# Mutating a nanobody against ComFB

The target, competence protein ComFB from Bacillales: MTEPILVNVTEEIVHGLVRFLLFGPEYQTFCHCEKCEMEIAAYTLNRLPSNYVSTAEAREEVYNKLNNPIYISLLNKEIIRAIYAVGKSQNHS

The starting nanobody: QLQLVESGGGLVQAGGSMRLSCAASRNIRYLTIGWHRQAPGKQRELVAKINDFLTAYADSVKGRFTISRDNTKNTVYLQMNSLKVEDTAVYYCAAEEYRTYESYWGQGTQVTVSS

Computed backbone of the complex, before any changes:
Amino acid sequence: MTEPILVNVTEEIVHGLVRFLLFGPEYQTFCHCEKCEMEIAAYTLNRLPSNYVSTAEAREEVYNKLNNPIYISLLNKEIIRAIYAVGKSQNHS
Amino acid sequence: QLQLVESGGGLVQAGGSMRLSCAASRNIRYLTIGWHRQAPGKQRELVAKINDFLTAYADSVKGRFTISRDNTKNTVYLQMNSLKVEDTAVYYCAAEEYRTYESYWGQGTQVTVSS
């Protein structure tokens, strides 16, 4: 018997990409605190459709569908926009 | 809980090649996995990282090192070509979960490049 889930697959992918990009060599001068990471993720997610699923099988199916070059390129562009938007509006430690 | 086991390190002559492996104890689909290295007297530095979507490399290894993954074996590889003496270091495999940002580290494997 599998445990029920409720997961937004878009959110999972965005979290992985935000951390990957923000902590990459190109954005070393930007703030890396948890608050900024969350704001970048929220900014990005509020501009994307959600993809909620309720089973592990559906999670894998949707993940595979979204893991394509066109969609990932869209996400990267949105995340880069979010990095600059948050970085311009916040400065802290 | 995630265990990471590095293998493949050792002694190699300059100009040579070596492949490191990092075997994970569970599914690596939702992980960013990378290699870091630390030479004596230096700070640990990122060498390369990979997840399902992207790869990234330190400038010092671009064109010489290739990171790859095999999800069916839950393993990440670092192919190191054209090795230089300055590549000598302890190489650590590290993994990070997408959502929780939990970090996991292996014990490290020594790579020694002799002239």

The site is mostly helical. It includes the target's hydrophobic Ile13, Leu17, Phe20 and Ile72, aromatic Tyr63, and charged residues such as Glu12, Arg19, Glu37 and Glu60. Numbering is sequential along each chain and follows no antibody scheme.

Every structure and outcome here is computed, and none is measured. Each trial mutates the incumbent, the best design so far.

## Glutamine in place of Asn51, histidine in place of Tyr101

With these mutations, is binding tightened or loosened? Loosened, the prediction suggests.

In CDR2, Asn51 rests against the target's Phe20. In CDR3, Tyr101 hydrogen-bonds to target His15 and leans on Arg19. The mutant cannot be placed reliably, so its contacts offer no explanation. Neither mutation is kept.

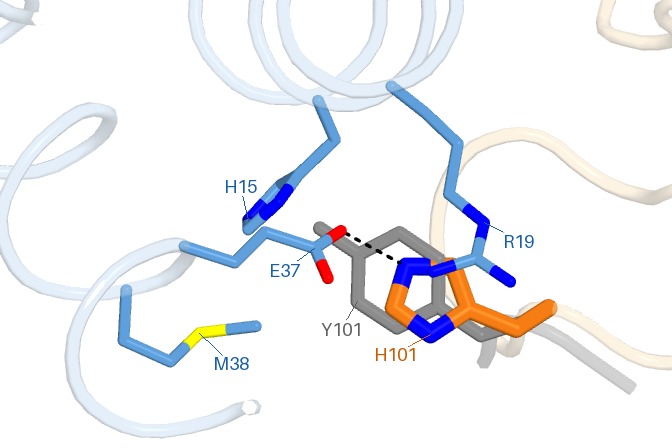
Histidine in place of Tyr101, with the old side chain gray, the new one orange, and target His15, Arg19 and Glu37 blue. Here and below, any dashes link polar atoms that lie close in one sampled model; the text follows the consensus of the predictions, so the two can differ.

## Glycine in place of both Leu54 and Arg99

Should these glycines go into affinity maturation? No; they are predicted to undermine binding.

Leu54 in CDR2 covers the target's Leu17, Phe20 and Leu21, while Arg99 in CDR3 forms a salt bridge with target Glu11. Glycine has no side chain to do either job, and the binder's Phe53 also slips off target Asn67 and Ile72. This trial alone cannot apportion the loss.

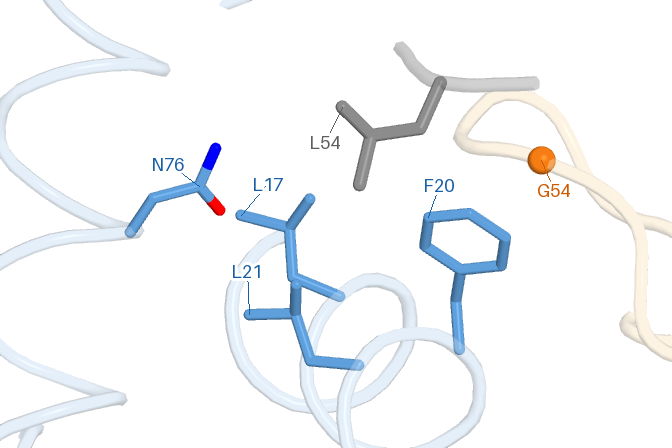
Glycine in place of Leu54, beside target Leu17, Phe20 and Leu21.

## Tyrosine in place of Leu54

Is tyrosine here bad news for binding? Yes, predicted binding suffers.

No dependable pose emerges. The larger ring may not fit where leucine meets the target's Leu17, Phe20 and Leu21, but that is conjecture. Leucine stays.

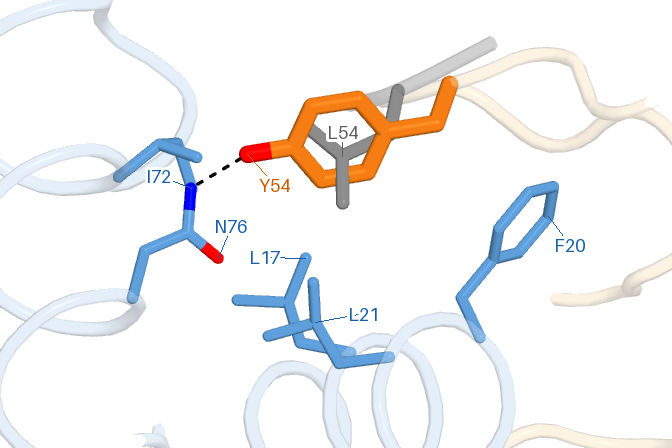
Tyrosine in place of Leu54, beside target Leu17, Phe20 and Leu21.

## Valine in place of Asp52

Is complex formation favoured or disfavoured by this valine? Neither; the prediction is about the same.

Asp52 in CDR2 lies against the target's Tyr63 and hydrogen-bonds to it, whereas valine only grazes Tyr63 and Asn67. The binder's Tyr98 gains contact with target Tyr63, perhaps compensating. The incumbent keeps aspartate.

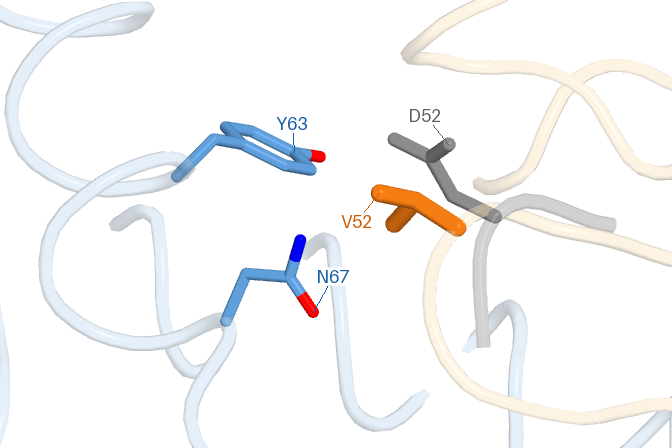
Valine in place of Asp52, near target Tyr63 and Asn67.

## Glycine in place of Arg99

With this glycine alone, is binding tightened or loosened? Seemingly neither, as modelled.

The salt bridge to target Glu11 gives way to a backbone hydrogen bond with His15. That bridge therefore looks dispensable, which points to losing Leu54 as the problem in the earlier glycine pair. The incumbent is unchanged.

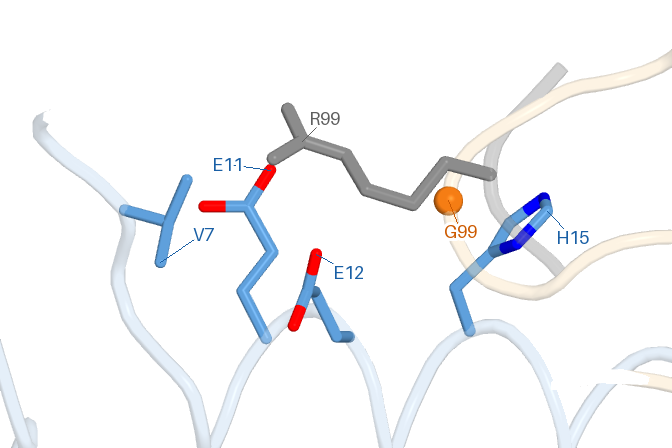
Glycine in place of Arg99, near target Glu11 and His15.

## Phenylalanine in place of Tyr98

Should this phenylalanine go into affinity maturation? Yes; it is predicted to boost binding and joins the incumbent.

Either ring at this CDR3 position sits against the target's Gly16, and the binder's Tyr30 now also reaches target Glu12. Glycine leaves a helix surface open to a flat ring, and dropping the hydroxyl may spare the cost of burying a polar group.

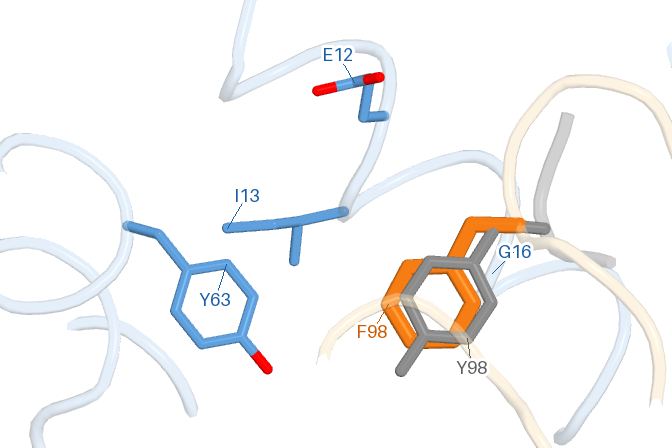
Phenylalanine in place of Tyr98, near target Glu12, Ile13, Gly16 and Tyr63.

## Glutamine in place of Thr32, asparagine in place of Phe53

Is this pair bad news for binding? Yes, modelled binding weakens.

In CDR1, glutamine retains threonine's contact with target Phe20 and adds a hydrogen bond to the Gly16 backbone. In CDR2, Phe53 spans the target's Ile13, Leu17, Tyr63, Asn67 and Ile72, of which asparagine keeps only Ile72. The missing ring is the likelier cause, though the pair cannot establish that. Both are dropped.

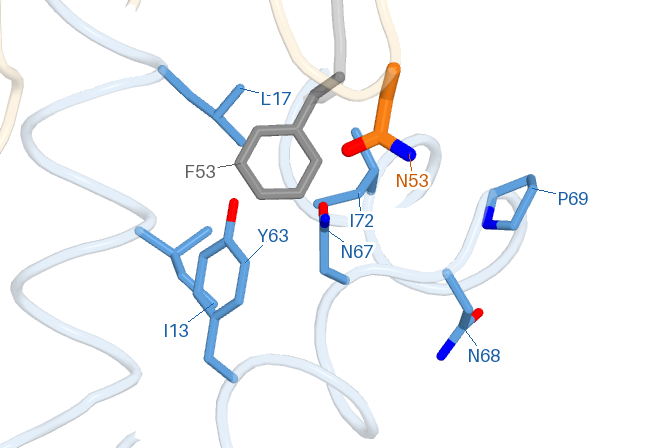
Asparagine in place of Phe53, among target Ile13, Leu17, Tyr63 and Ile72.

## Methionine in place of Lys49

Does this methionine favour or disfavour complex formation? It is predicted to disfavour it.

Lys49 in CDR2 lies along the target's Phe20 and hydrogen-bonds to its backbone. Methionine touches target Phe20 and Phe23 but cannot donate that bond, and the binder's Leu54 loses target Leu21. Extra nonpolar contact seems a poor exchange for lysine's amino group.

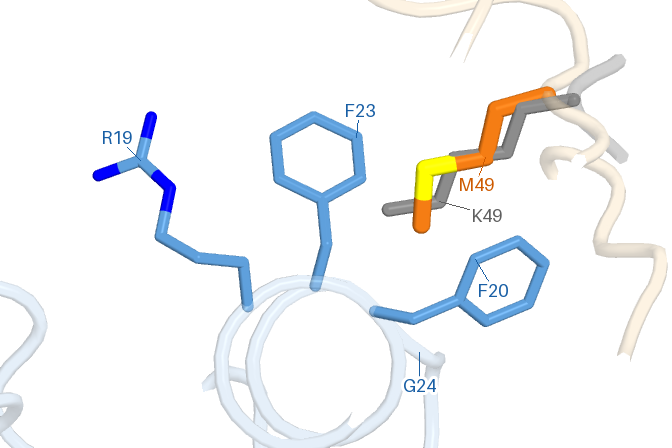
Methionine in place of Lys49, beside target Phe20 and Phe23.

## Leucine in place of Lys49

With leucine here, is binding tightened or loosened? Greatly loosened, by the look of the prediction.

The pose is too uncertain to interpret. Like methionine, leucine cannot supply the hydrogen bond to target Phe20, and its shorter, branched shape may fit less well. Lysine stays.

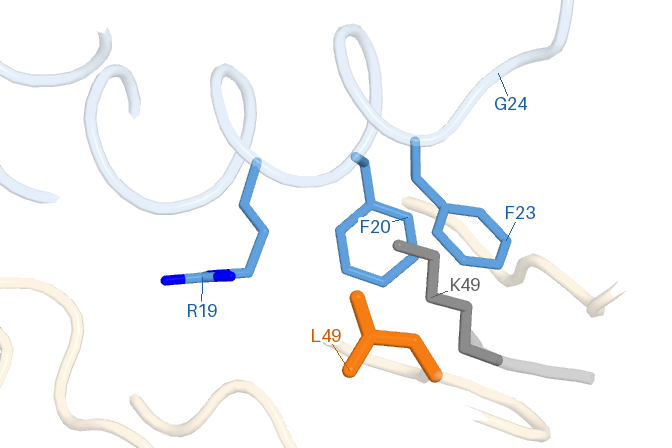
Leucine in place of Lys49, beside target Phe20 and Phe23.

## Phenylalanine in place of Asn51

Does this phenylalanine belong in affinity maturation? No; it is expected to undermine binding severely.

Asparagine touches only the target's Phe20, while the ring also reaches Gly16 and Leu17. However, the binder's Tyr30 comes away from target Glu12 and Arg59, and its Asp52 no longer nestles against target Tyr63. The added bulk may push neighbouring residues out of position.

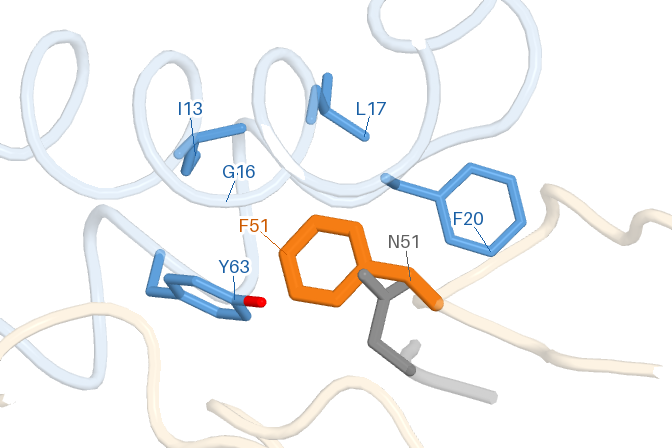
Phenylalanine in place of Asn51, near target Gly16, Leu17 and Phe20.

## Asparagine in place of Phe53

Is this asparagine, on its own, bad news for binding? Yes, computed binding suffers.

It hydrogen-bonds to the target's Asn67 and still touches Ile72, but gives up the ring's contacts with Ile13, Leu17 and Tyr63. A polar bond apparently cannot replace that hydrophobic cover. This mutation could by itself explain the earlier result with glutamine in place of Thr32.

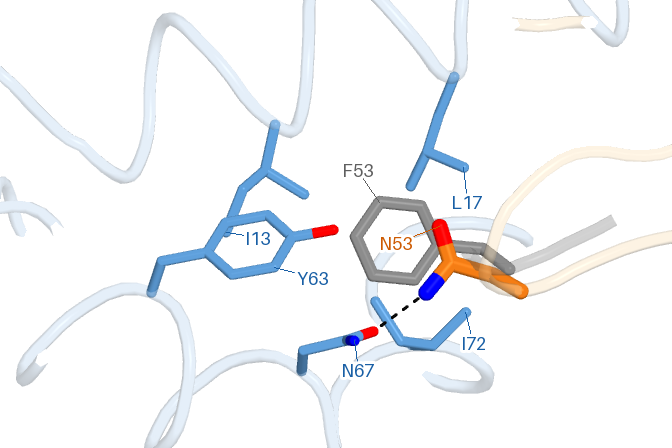
Asparagine in place of Phe53, among target Ile13, Leu17, Asn67 and Ile72.

## Isoleucine in place of Leu54

Is complex formation favoured or disfavoured by this isoleucine? Disfavoured, in the prediction.

Both isomers meet the target's Leu17, Phe20 and Leu21, so the contacts do not explain the result. Isoleucine branches nearer the backbone, which may make for a less comfortable fit. Leucine remains.

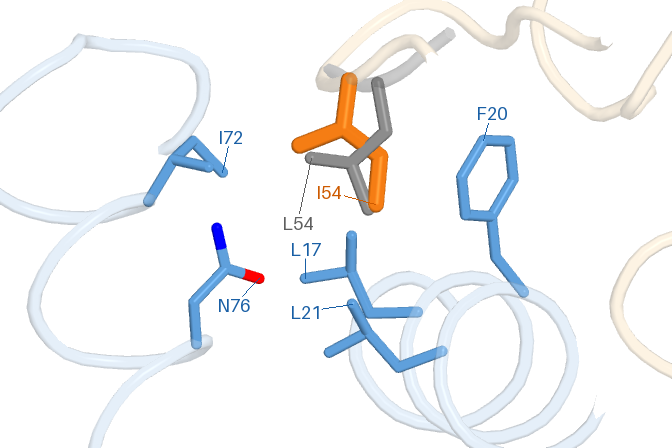
Isoleucine in place of Leu54, beside target Leu17, Phe20 and Leu21.

## Arginine in place of Tyr30

With arginine here, is binding tightened or loosened? Tightened, as modelled, and this becomes the incumbent.

Tyr30 in CDR1 lies against the target's Glu12, Arg59 and Tyr63. Arginine preserves those contacts and adds salt bridges to target Glu12 and Glu60. Pairing with these acids appears to outweigh any repulsion from the target's nearby Arg59.

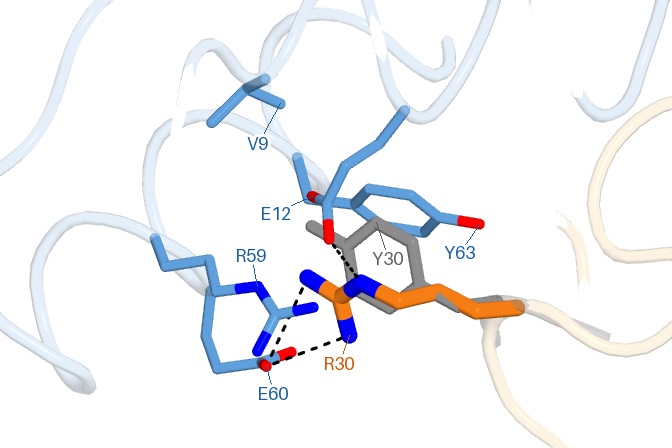
Arginine in place of Tyr30, near target Glu12, Arg59, Glu60 and Tyr63.

## Arginine in place of both Glu97 and Tyr101

Should these arginines go into affinity maturation? Yes; together they raise predicted affinity, and both enter the incumbent.

In CDR3, Glu97 has no lasting target contact, and its replacement merely brushes target Arg19. Tyr101 hydrogen-bonds to the target's His15 and Glu37. Arginine there forms a salt bridge with target Glu37, bonds to the His32 backbone and lies along Cys33 and Glu34, although it approaches the positive Arg19. The contacts suggest a larger role for position 101, but neither mutation is tested alone.

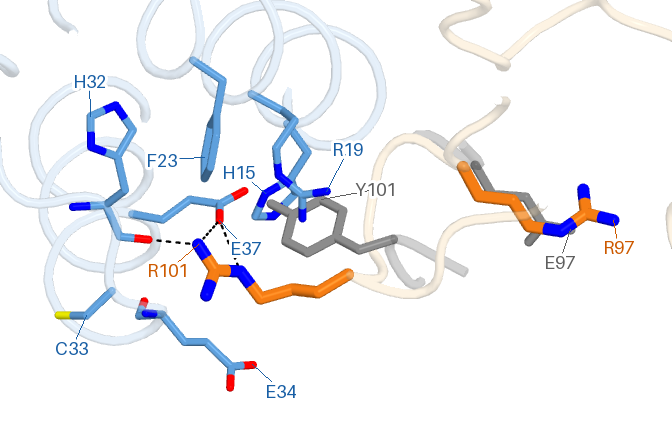
Arginine in place of Glu97 and Tyr101, near target Arg19, His32, Cys33, Glu34 and Glu37.

## Lysine in place of Arg30

Is lysine here bad news for binding? Yes, predicted binding falls.

Lysine keeps the salt bridges to target Glu12 and Glu60, but its packing shifts from Arg59 to Glu12. Charge alone seems insufficient, and arginine's flat guanidinium group may sit better against the target's Arg59. Arginine stays.

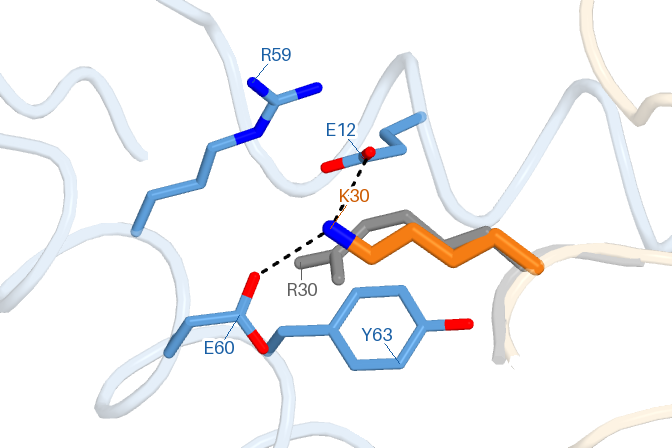
Lysine in place of Arg30, near target Glu12, Arg59 and Glu60.

## Glutamine in place of Arg30

Is complex formation favoured or disfavoured by this glutamine? Strongly disfavoured, according to the prediction.

Glutamine hydrogen-bonds to the target's Glu12 and Arg59, but loses the salt bridges and the contact with Tyr63. The drop exceeds that with lysine, suggesting that positive charge and reach both matter here.

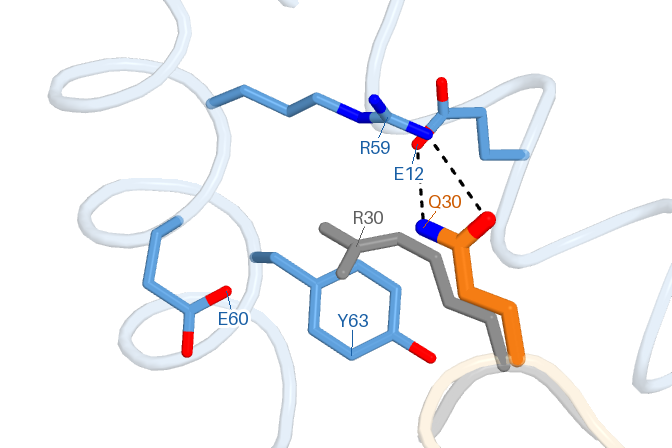
Glutamine in place of Arg30, near target Glu12, Arg59 and Glu60.

## Lysine in place of Arg30, tryptophan in place of Phe53

With this pair, is binding tightened or loosened? Loosened, the computation suggests.

Lysine again keeps arginine's salt bridges. Tryptophan retains phenylalanine's contacts, reaches target Gly16 and hydrogen-bonds to Asn67, while the binder's Asp52 loses its backbone bond to that asparagine. Lysine alone already fares worse, so tryptophan fails to rescue it, and its own effect is unclear. Neither is kept.

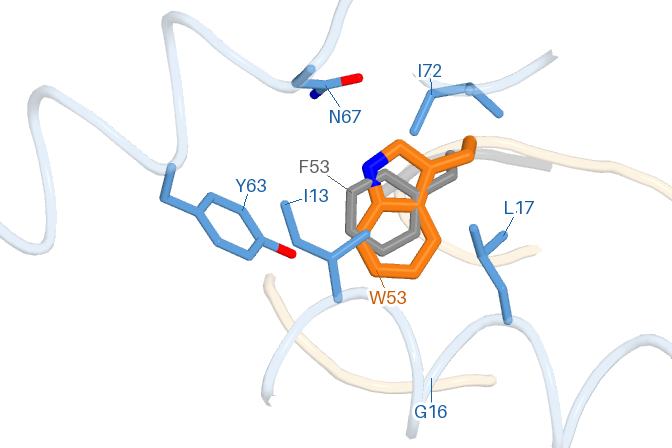
Tryptophan in place of Phe53, among target Gly16, Leu17, Tyr63 and Asn67.

## Valine in place of Arg30, serine in place of Phe53

Should this pair go into affinity maturation? No; predicted binding drops sharply.

Valine forfeits the salt bridges and finds no stable partner. Serine bonds to target Asn67 and touches Ile72, but abandons Ile13, Leu17 and Tyr63. Both losses probably contribute, in unknown shares.

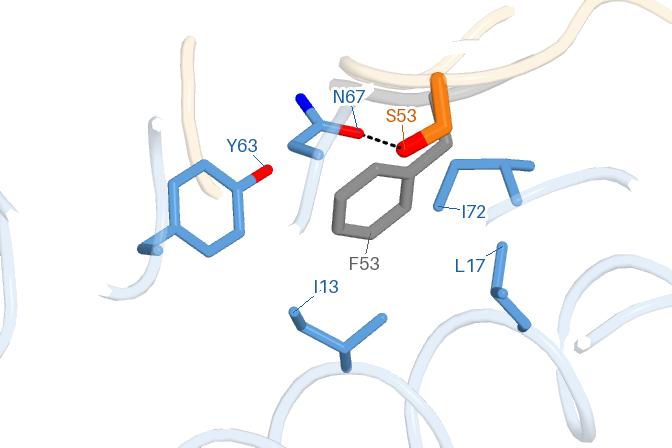
Serine in place of Phe53, among target Ile13, Leu17, Asn67 and Ile72.

## Glycine in place of Leu54, methionine in place of Arg99

Are these mutations bad news for binding? Yes, modelled binding suffers, and the incumbent stands.

Glycine gives up leucine's hold on target Leu17 and scarcely reaches Phe20. Methionine lies against the target's Glu11, Glu12 and His15, but lacks the hydrogen bond that Arg99 now makes to target His15. Earlier trials make the missing leucine the likelier cause, though methionine is never tested alone.

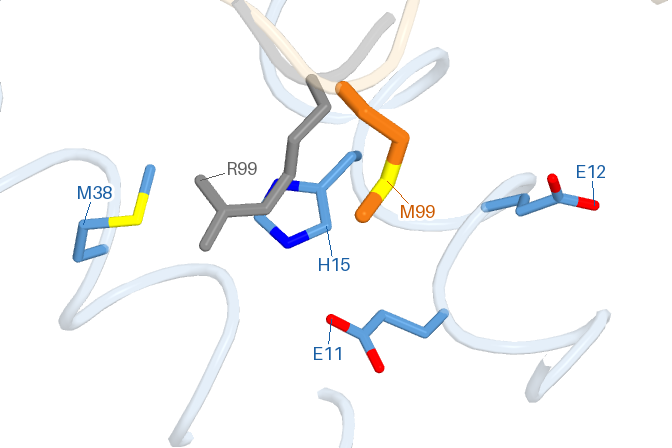
Methionine in place of Arg99, near target Glu11, Glu12 and His15.

## The resulting nanobody

The best design overall: QLQLVESGGGLVQAGGSMRLSCAASRNIRRLTIGWHRQAPGKQRELVAKINDFLTAYADSVKGRFTISRDNTKNTVYLQMNSLKVEDTAVYYCAAERFRTRESYWGQGTQVTVSS

It carries phenylalanine in place of Tyr98 and arginine in place of Tyr30, Glu97 and Tyr101. It is predicted to bind far better than the starting nanobody, and its interface is modelled with confidence.

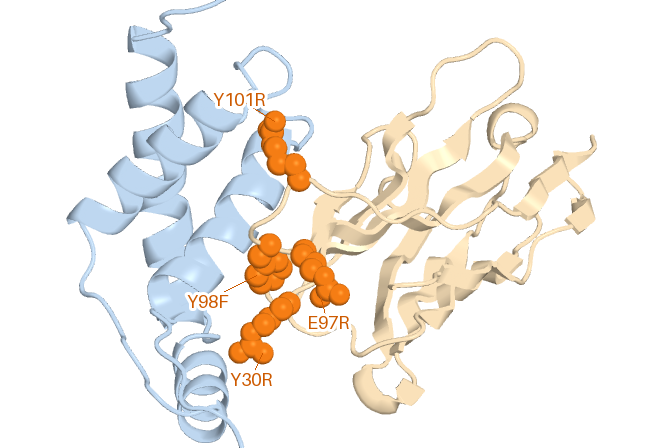
The whole final complex, with the target pale blue, the binder pale orange and the mutated side chains as orange spheres.

## What ComFB wants from a binder

The predictions favour a closely fitted hydrophobic centre. The binder's position 53 suits an aromatic ring spanning target Ile13, Leu17, Tyr63 and Ile72. Position 54 prefers leucine against target Leu17 and Phe20, and position 98 prefers phenylalanine to tyrosine over target Gly16.

Around that centre, they favour long, positive side chains with specific partners. The binder's Arg30 bridges target Glu12 and Glu60, and its Lys49 bonds to the backbone of target Phe20. Arginines at 97 and 101 are favoured as a pair, with the latter reaching target Glu37. Binder positions 52 and 99 appear more forgiving.

In the binder, the predictions argue against small polar residues at 53, a bulky ring at 51 and nonpolar replacements at 49. Even conservative mutations, such as isoleucine in place of Leu54 or lysine in place of Arg30, lower predicted affinity, so shape appears to matter alongside charge and hydrophobicity.